Designing a minibinder against a DUF1492 domain-containing protein

The starting design is a 74-residue minibinder with two helices joined by a loop, and the model cannot say with confidence how it sits on its target. That target is a DUF1492 domain-containing protein, possibly represented here by a single domain.

Target sequence: MSKDQTRAEELLNELRIIPKIIKTLAEDSEAIRGALLTAPQWSDMRVTGGLRQSQEDKNIKVIDKTEYHQAEIDKLIKRREEITSIIMQLPMIQAHILNVTYLKCDNYDEAMDYLDIRNRNKYFKNLRIAKEKLNLILENTE

Starting binder: DEEELEEELKMLRFMYRFYKREYRRLMEMLEEALEKGDDRNGFEIEFLREELFSIQQILRKLDKEIREAERRLQ

Predicted complex (target, then binder):
Amino acid sequence: MSKDQTRAEELLNELRIIPKIIKTLAEDSEAIRGALLTAPQWSDMRVTGGLRQSQEDKNIKVIDKTEYHQAEIDKLIKRREEITSIIMQLPMIQAHILNVTYLKCDNYDEAMDYLDIRNRNKYFKNLRIAKEKLNLILENTE
Amino acid sequence: DEEELEEELKMLRFMYRFYKREYRRLMEMLEEALEKGDDRNGFEIEFLREELFSIQQILRKLDKEIREAERRLQ
């Protein structure tokens, strides 16, 4: 455990990564399906029943990989819900800043624009307070 | 103190308007996705429904905190 990272910072860093992993898994699933396309079959999403017709080996590999990606996505969604439910224990001002900073945005400048906060010192002060309150919640739950 | 509570209430009301606009925006996106067809957009539709539910809970909690802050100012 790093002495420079609190439990709150570890949790928030995990939250930041989840949407990126979900996006990557969703894009990989779409690319795999595209590789199996004959154009008419792919435009019809009911192809699940027909995926095993002319290219059964490739269809089996696509089905297996997309099922794995869906299971991973479901786990990530569930973990995101767990983390956000903890954040929602905070007063909404602190919860809002954390949600925008770590879930909606990729960097602090984007988060400040999203929140319509123009004073950089005010933003980071409020962010620090939100992290401190989150850490108190996490330490009290052991 | 009353000045701190007034500033808190101002921020909470700003957040409420912000999330209400976000809810409306996502509802429009959901309506558009549903019009294009369920089979192509199933993954997007599910994400939008989950996000809308989350924002609805945020709006309910904001409403509670706004009413509490208003009560304390009286």
């Amino acid at each position: 455990m790093s002495k420079d990272q609190t439990r709150a910072e570890e949790l928030l860093n995990e939250l930041r990564i989840i949407p990126k992993i979900i996006k990557t898994l969703a894009e990989d699933s779409e690319a795999i399906r595209g590789a199996l396309l004959t154009a008419p079959q792919w435009s019809d999403m009911r192809v699940t029943g027909g995926l095993r017709q002319s290219q059964e080996d490739k269809n089996i590999k696509v089905i297996d990989k997309t099922e794995y990606h869906q299971a991973e996505i479901d786990k990530l969604i569930k973990r995101r819900e767990e983390i956000t439910s903890i954040i929602m224990q905070l007063p909404m001002i602190q919860a809002h800043i954390l949600n925008v900073t770590y879930l909606k945005c990729d960097n602090y400048d984007e988060a400040m624009d999203y929140l319509d906060i123009r004073n950089r010192n005010k933003y980071f002060k409020n962010l620090r307070i939100a992290k401190e309150k989150l850490n108190l919640i996490l330490e009290n739950t052991e | 103190d009353e000045e701190e509570l007034e500033e808190e209430l101002k921020m909470l009301r700003f957040m409420y308007r912000f999330y209400k606009r976000e809810y409306r925006r996502l509802m429009e996106m959901l309506e558009e996705a549903l019009e294009k067809g369920d089979d192509r957009n199933g993954f997007e539709i599910e994400f939008l429904r989950e996000e809308l539910f989350s924002i609805q809970q945020i709006l309910r909690k904001l409403d509670k905190e706004i009413r509490e802050a208003e009560r304390r100012l009286q």

Every structure and every change in binding described here is a computed prediction, unconfirmed by measurement. Each step makes one mutation in the binder and compares the result with the parent sequence, the best design up to that point.

1. What happens with isoleucine in place of Phe18, in the binder's first helix? Predicted binding is weaker. Neither version has a reliable placement on the target, so contacts cannot explain the cost of trading an aromatic ring for a smaller, branched side chain. Phe18 stays.

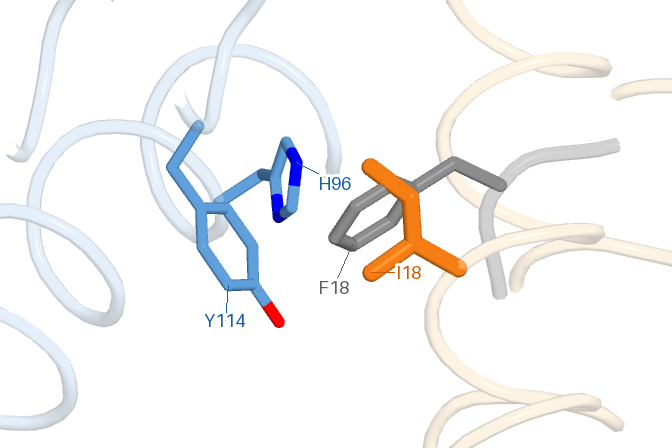
Isoleucine in place of Phe18 near target His96 and Tyr114, with the old side chain gray, the new one orange and target residues blue, as in all close-ups. In every panel, a dashed line is a polar contact in that particular model; the text goes by what most predictions agree on, which may be fewer bonds.

2. How does the binder respond to serine in place of Asp39, in its loop? Computed binding is about the same. The mutation removes a negative charge, but the placement remains uncertain, and the parent sequence is kept.

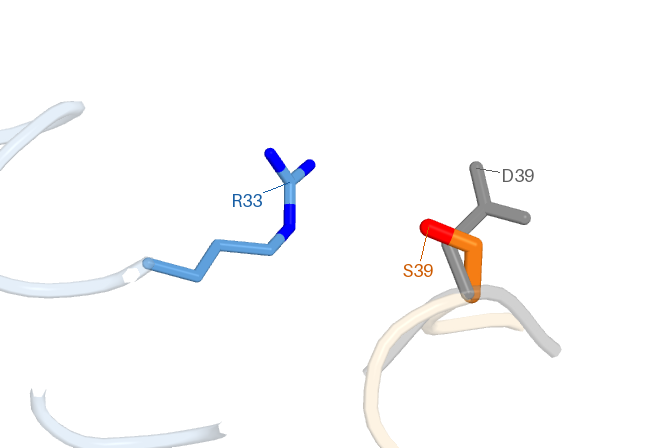
Serine in place of Asp39 near target Arg33, with the old binder laid onto the new pose.

3. What about isoleucine in place of Ser54, in the second helix? Predicted binding is far stronger. The binder now takes up a well-defined position, with Ile54 resting against target Thr84. Isoleucine suits a helix better than serine does and offers a nonpolar surface to the threonine's methyl group, which may help anchor the binder. This design becomes the parent sequence.

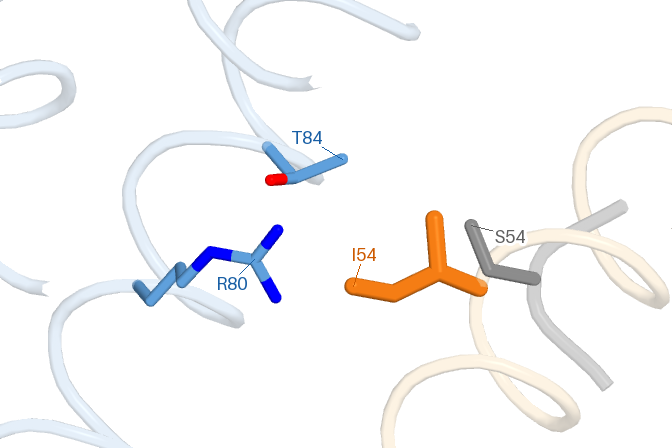
Isoleucine in place of Ser54, with target Arg80 and Thr84.

4. Does leucine in place of Met15, in the first helix, make a difference? Computed binding goes down. Met15 lies against target Met92, Ile93 and His96; leucine keeps Ile93 and His96 but loses Met92. The hydrogen bond from binder Lys61 to the backbone of target Leu90 also disappears. Both side chains are hydrophobic, so methionine's longer, more flexible shape is probably what fits this patch, and it is retained.

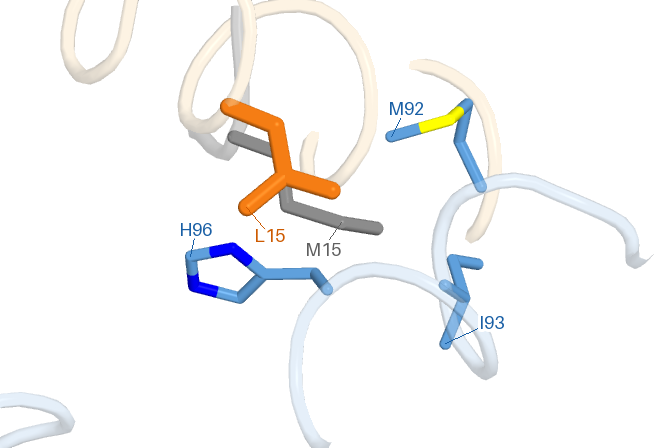
Leucine in place of Met15, with target Met92, Ile93 and His96.

5. What comes of aspartate in place of Glu46, in the second helix? The mutation is predicted to be harmless, though no help. Glu46 touches target Ile77 and sits close to the like charge of target Asp74. The shorter aspartate loses Ile77 and still lies near Asp74, which suggests that the Ile77 contact contributes little here. The parent sequence stands.

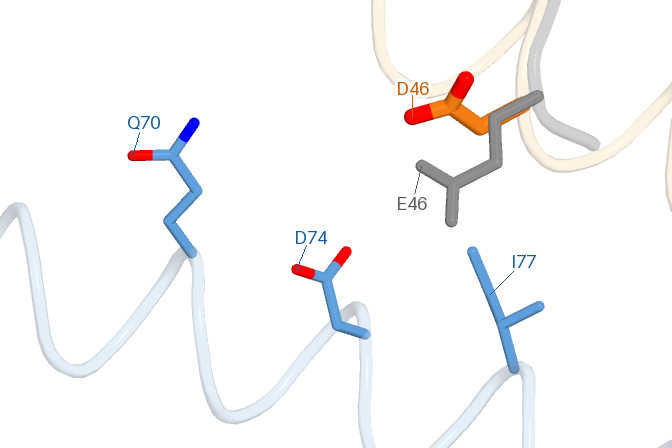
Aspartate in place of Glu46, with target Gln70, Asp74 and Ile77.

6. How does the same shortening fare nearby, with aspartate in place of Glu44? This design is inferior by the score. Neither residue makes a lasting contact with the target, although binder Glu46 loses its contact with target Ile77. Aspartate is less favorable within a helix and might disturb this stretch, but the contacts give no clear explanation. The mutation is dropped.

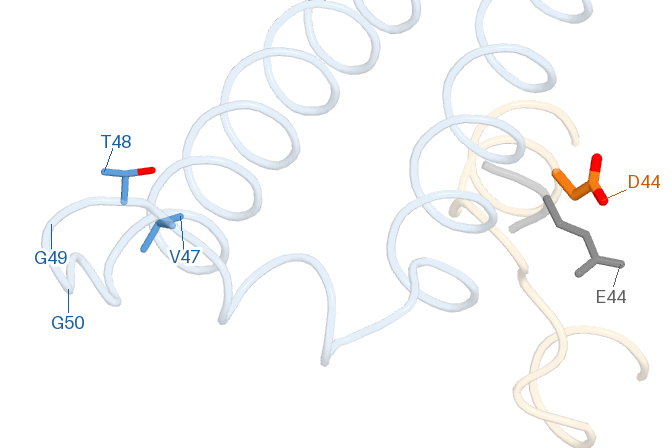
Aspartate in place of Glu44, with target Val47, Thr48, Gly49 and Gly50.

7. And a large aromatic side chain, tryptophan in place of Glu44? Predicted binding is weaker. Tryptophan finds no consistent partner on the target, and the binder shifts position. Since a smaller acid and a bulky ring both fall short, glutamate may act indirectly, perhaps by supporting the binder's helix. Glu44 remains.

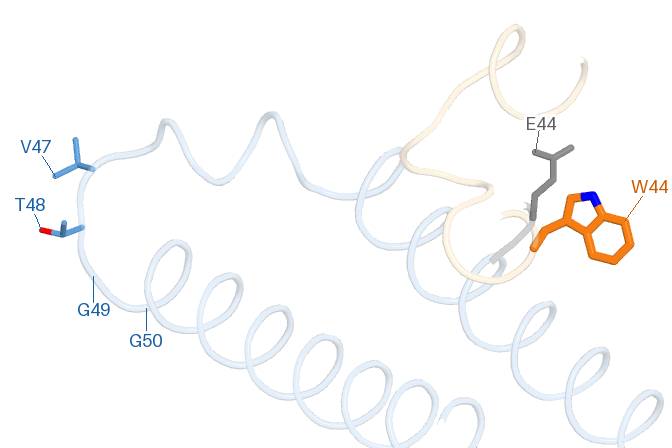
Tryptophan in place of Glu44, with target Val47, Thr48, Gly49 and Gly50.

8. What does leucine in place of Lys36 do, late in the first helix? Computed binding hardly moves. Neither side chain stays in contact with the target, so the added hydrophobic surface apparently has nothing to bury itself against. Lysine is kept.

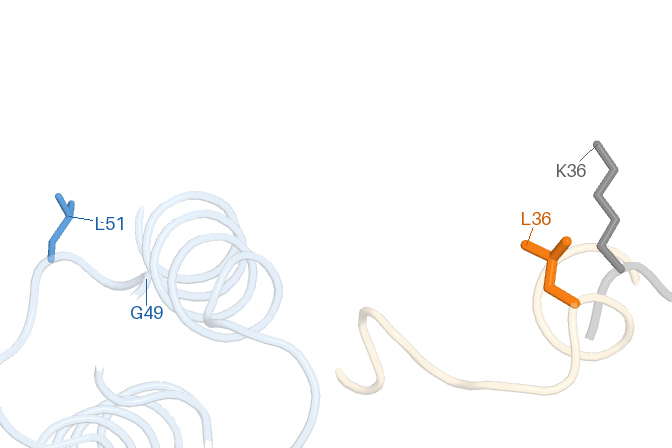
Leucine in place of Lys36, with target Gly49 and Leu51.

9. What is the effect of histidine in place of Glu46? The two designs are about level by the score. Histidine replaces the like-charge pairing with a hydrogen bond to target Asp74 and still touches target Ile77, which binder Phe47 now reaches too. The chemistry looks more complementary, yet it brings no clear predicted gain, and the mutation is not carried forward.

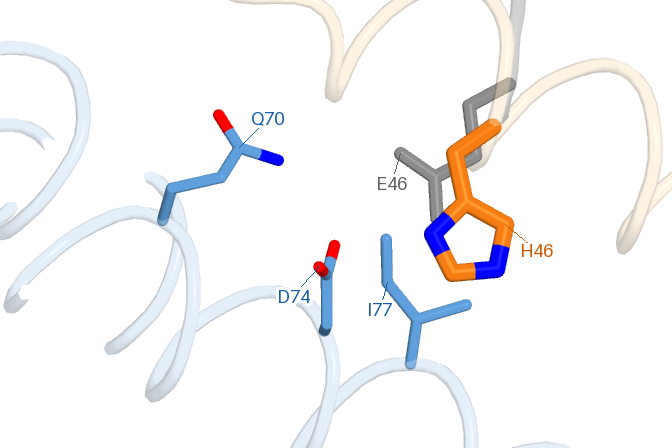
Histidine in place of Glu46, with target Gln70, Asp74 and Ile77.

10. What follows from methionine in place of Glu65, farther along the second helix? Computed binding goes down sharply. Glu65 lies against target Pro91 and Met92 and forms a hydrogen bond with the backbone of Met92. With methionine, the model can no longer place the binder reliably. The target's side chains here are nonpolar, but its backbone NH probably needs a good hydrogen-bond acceptor, which glutamate supplies and methionine lacks. Glu65 is retained.

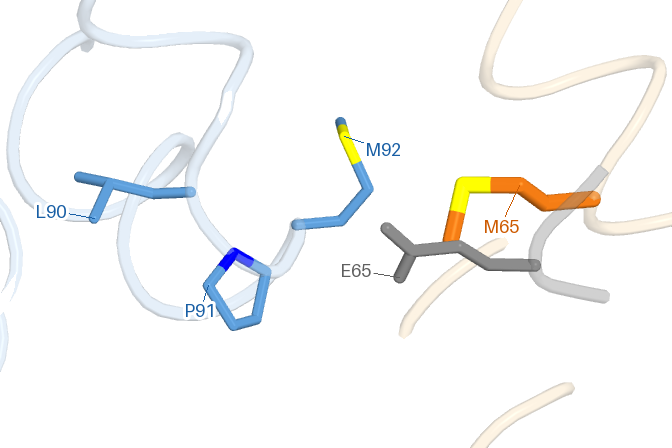
Methionine in place of Glu65, with target Leu90, Pro91 and Met92.

11. How does serine in place of Glu50 fare, in the middle of the second helix? It is far superior by the score. Glu50 presses against target Ile77 and Glu81, bringing its negative charge close to that of Glu81. The small, neutral serine forms a hydrogen bond with Glu81 instead. Binder Ile54 now also touches Glu81, and binder Phe43 reaches target Ser29. Less repulsion and less bulk probably let the helix settle more snugly. The new parent sequence carries both Ser50 and Ile54.

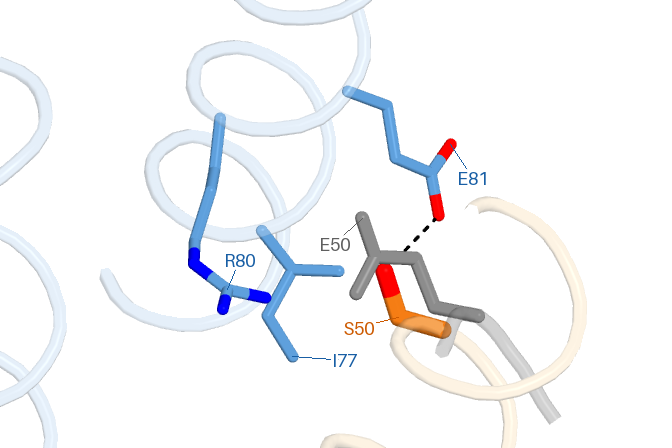
Serine in place of Glu50, with target Ile77, Arg80 and Glu81.

12. Does valine in place of Ile45, in the second helix, matter? Predicted binding is essentially unchanged. Neither branched side chain engages the target in a lasting way. Binder Phe43 loses its contact with target Ser29 at no evident cost, and the parent sequence stays as it is.

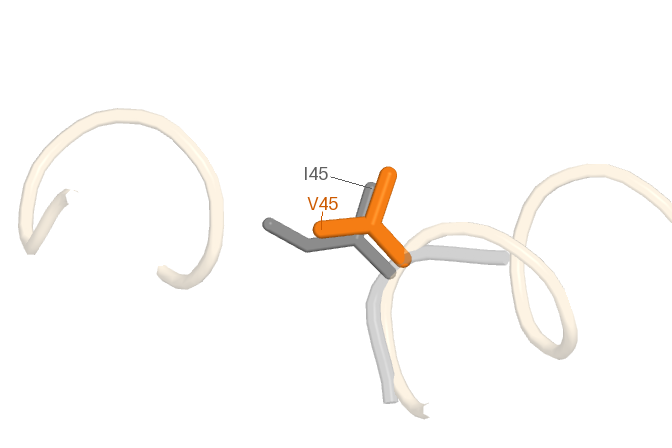
Valine in place of Ile45, with no target residue close enough to be drawn.

13. What does reversing a charge do, with lysine in place of Glu46? The mutation is predicted to be neutral. In the present parent sequence, Glu46 forms a hydrogen bond with target Gln70 and touches Ile77 while sitting near Asp74. Lysine trades these for a salt bridge with Asp74, and binder Phe43 loses target Ser29. Gains and losses may cancel, but similar results with aspartate and histidine suggest that this position is simply tolerant. Glu46 stays.

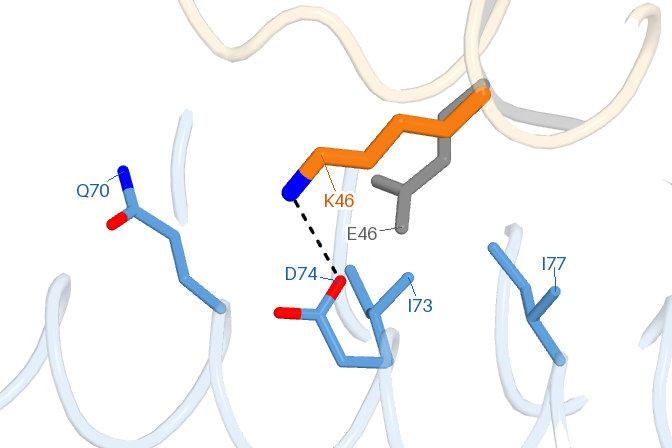
Lysine in place of Glu46, with target Gln70, Ile73, Asp74 and Ile77.

14. What happens with tryptophan in place of Lys61, in the second helix? Predicted binding is much weaker. Lys61 forms hydrogen bonds with the backbone of target Met88 and Leu90, while its carbon chain lies against Met88, Pro91 and Met92. With tryptophan, the binder's placement becomes uncertain. A rigid, bulky ring probably cannot copy the way lysine reaches past nonpolar side chains to offer an amino group to backbone oxygens. The mutation is discarded.

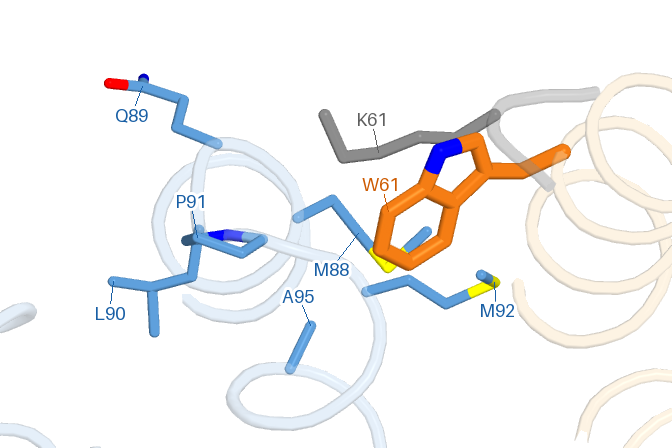
Tryptophan in place of Lys61, with target Met88, Leu90, Pro91 and Met92.

15. What does an added hydroxyl bring, with tyrosine in place of Phe43 early in the second helix? Computed binding holds roughly steady. Phe43 rests on target Ala26, Ser29, Gln70 and Ile73, whereas tyrosine keeps only Ala26 and Ile73. Binder Glu46 also loses its hydrogen bond to target Gln70, and binder Glu51 its salt bridge with target Lys104. The nonpolar contacts that both rings share may be the ones that matter. Phe43 is kept.

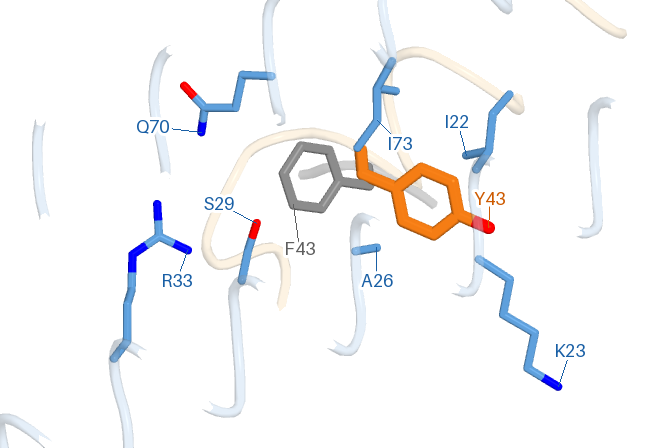
Tyrosine in place of Phe43, with target Ala26, Ser29, Gln70 and Ile73.

16. How does glutamate in place of Met11 do, in the first helix? It is about equal by the score. Both residues touch target Ile93, so glutamate's carbon chain may be enough for this contact. The salt bridge between binder Glu51 and target Lys104 is lost, with no clear penalty. The parent sequence is unchanged.

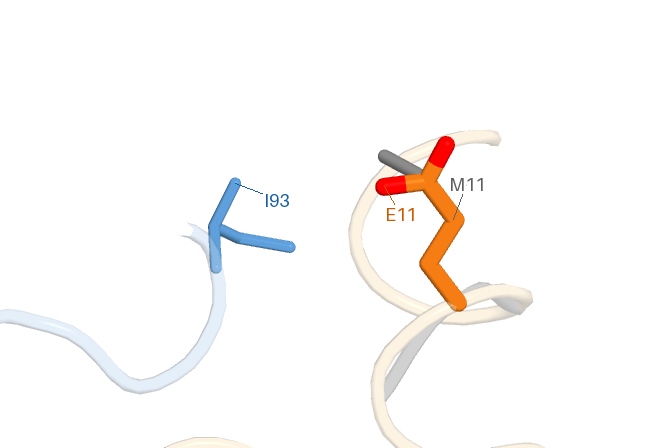
Glutamate in place of Met11, with target Ile93.

The best design overall comes from step 11 and differs from the start by isoleucine in place of Ser54 and serine in place of Glu50. Its predicted binding is far stronger than that of the starting design, and its interface is modelled with confidence.

Final binder: DEEELEEELKMLRFMYRFYKREYRRLMEMLEEALEKGDDRNGFEIEFLRSELFIIQQILRKLDKEIREAERRLQ

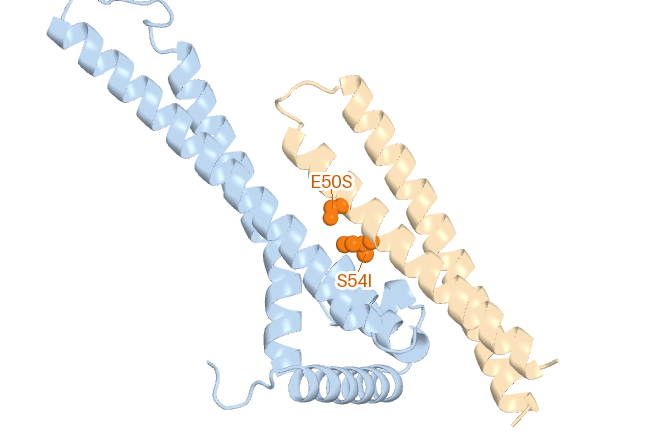
The whole final complex, with the target pale blue, the binder pale orange and the side chains that differ from the start, Ser50 and Ile54, as orange spheres.

What does this target want from a binder? Along the second helix, the predictions favor a hydrophobic residue such as isoleucine at position 54, against target Thr84, and a small, neutral hydrogen-bond donor such as serine at 50, facing target Glu81. They also favor Lys61 and Glu65, whose polar tips meet the target's backbone between Met88 and Met92. In the first helix, they prefer methionine to leucine at 15 and phenylalanine to isoleucine at 18, where the final model places the ring against target His96, Val100 and Tyr114.

Other modelled contacts are untested by mutation. Binder Phe47 lies against target Pro19, Ile22 and Arg80, while binder Ile58 and Leu62 cover target Met92. Binder Tyr19 forms a hydrogen bond with target His96, binder Glu22 pairs with target Lys104 and Tyr114, and binder Glu51 with target Arg80 and Lys104.

Binder positions 11, 36, 45 and 46 tolerate the mutations tried, and either phenylalanine or tyrosine serves at 43. The predictions weigh against an acid at 50 beside target Glu81, against aspartate or tryptophan at 44, and strongly against giving up the backbone hydrogen bonds of Lys61 or Glu65 for hydrophobic bulk.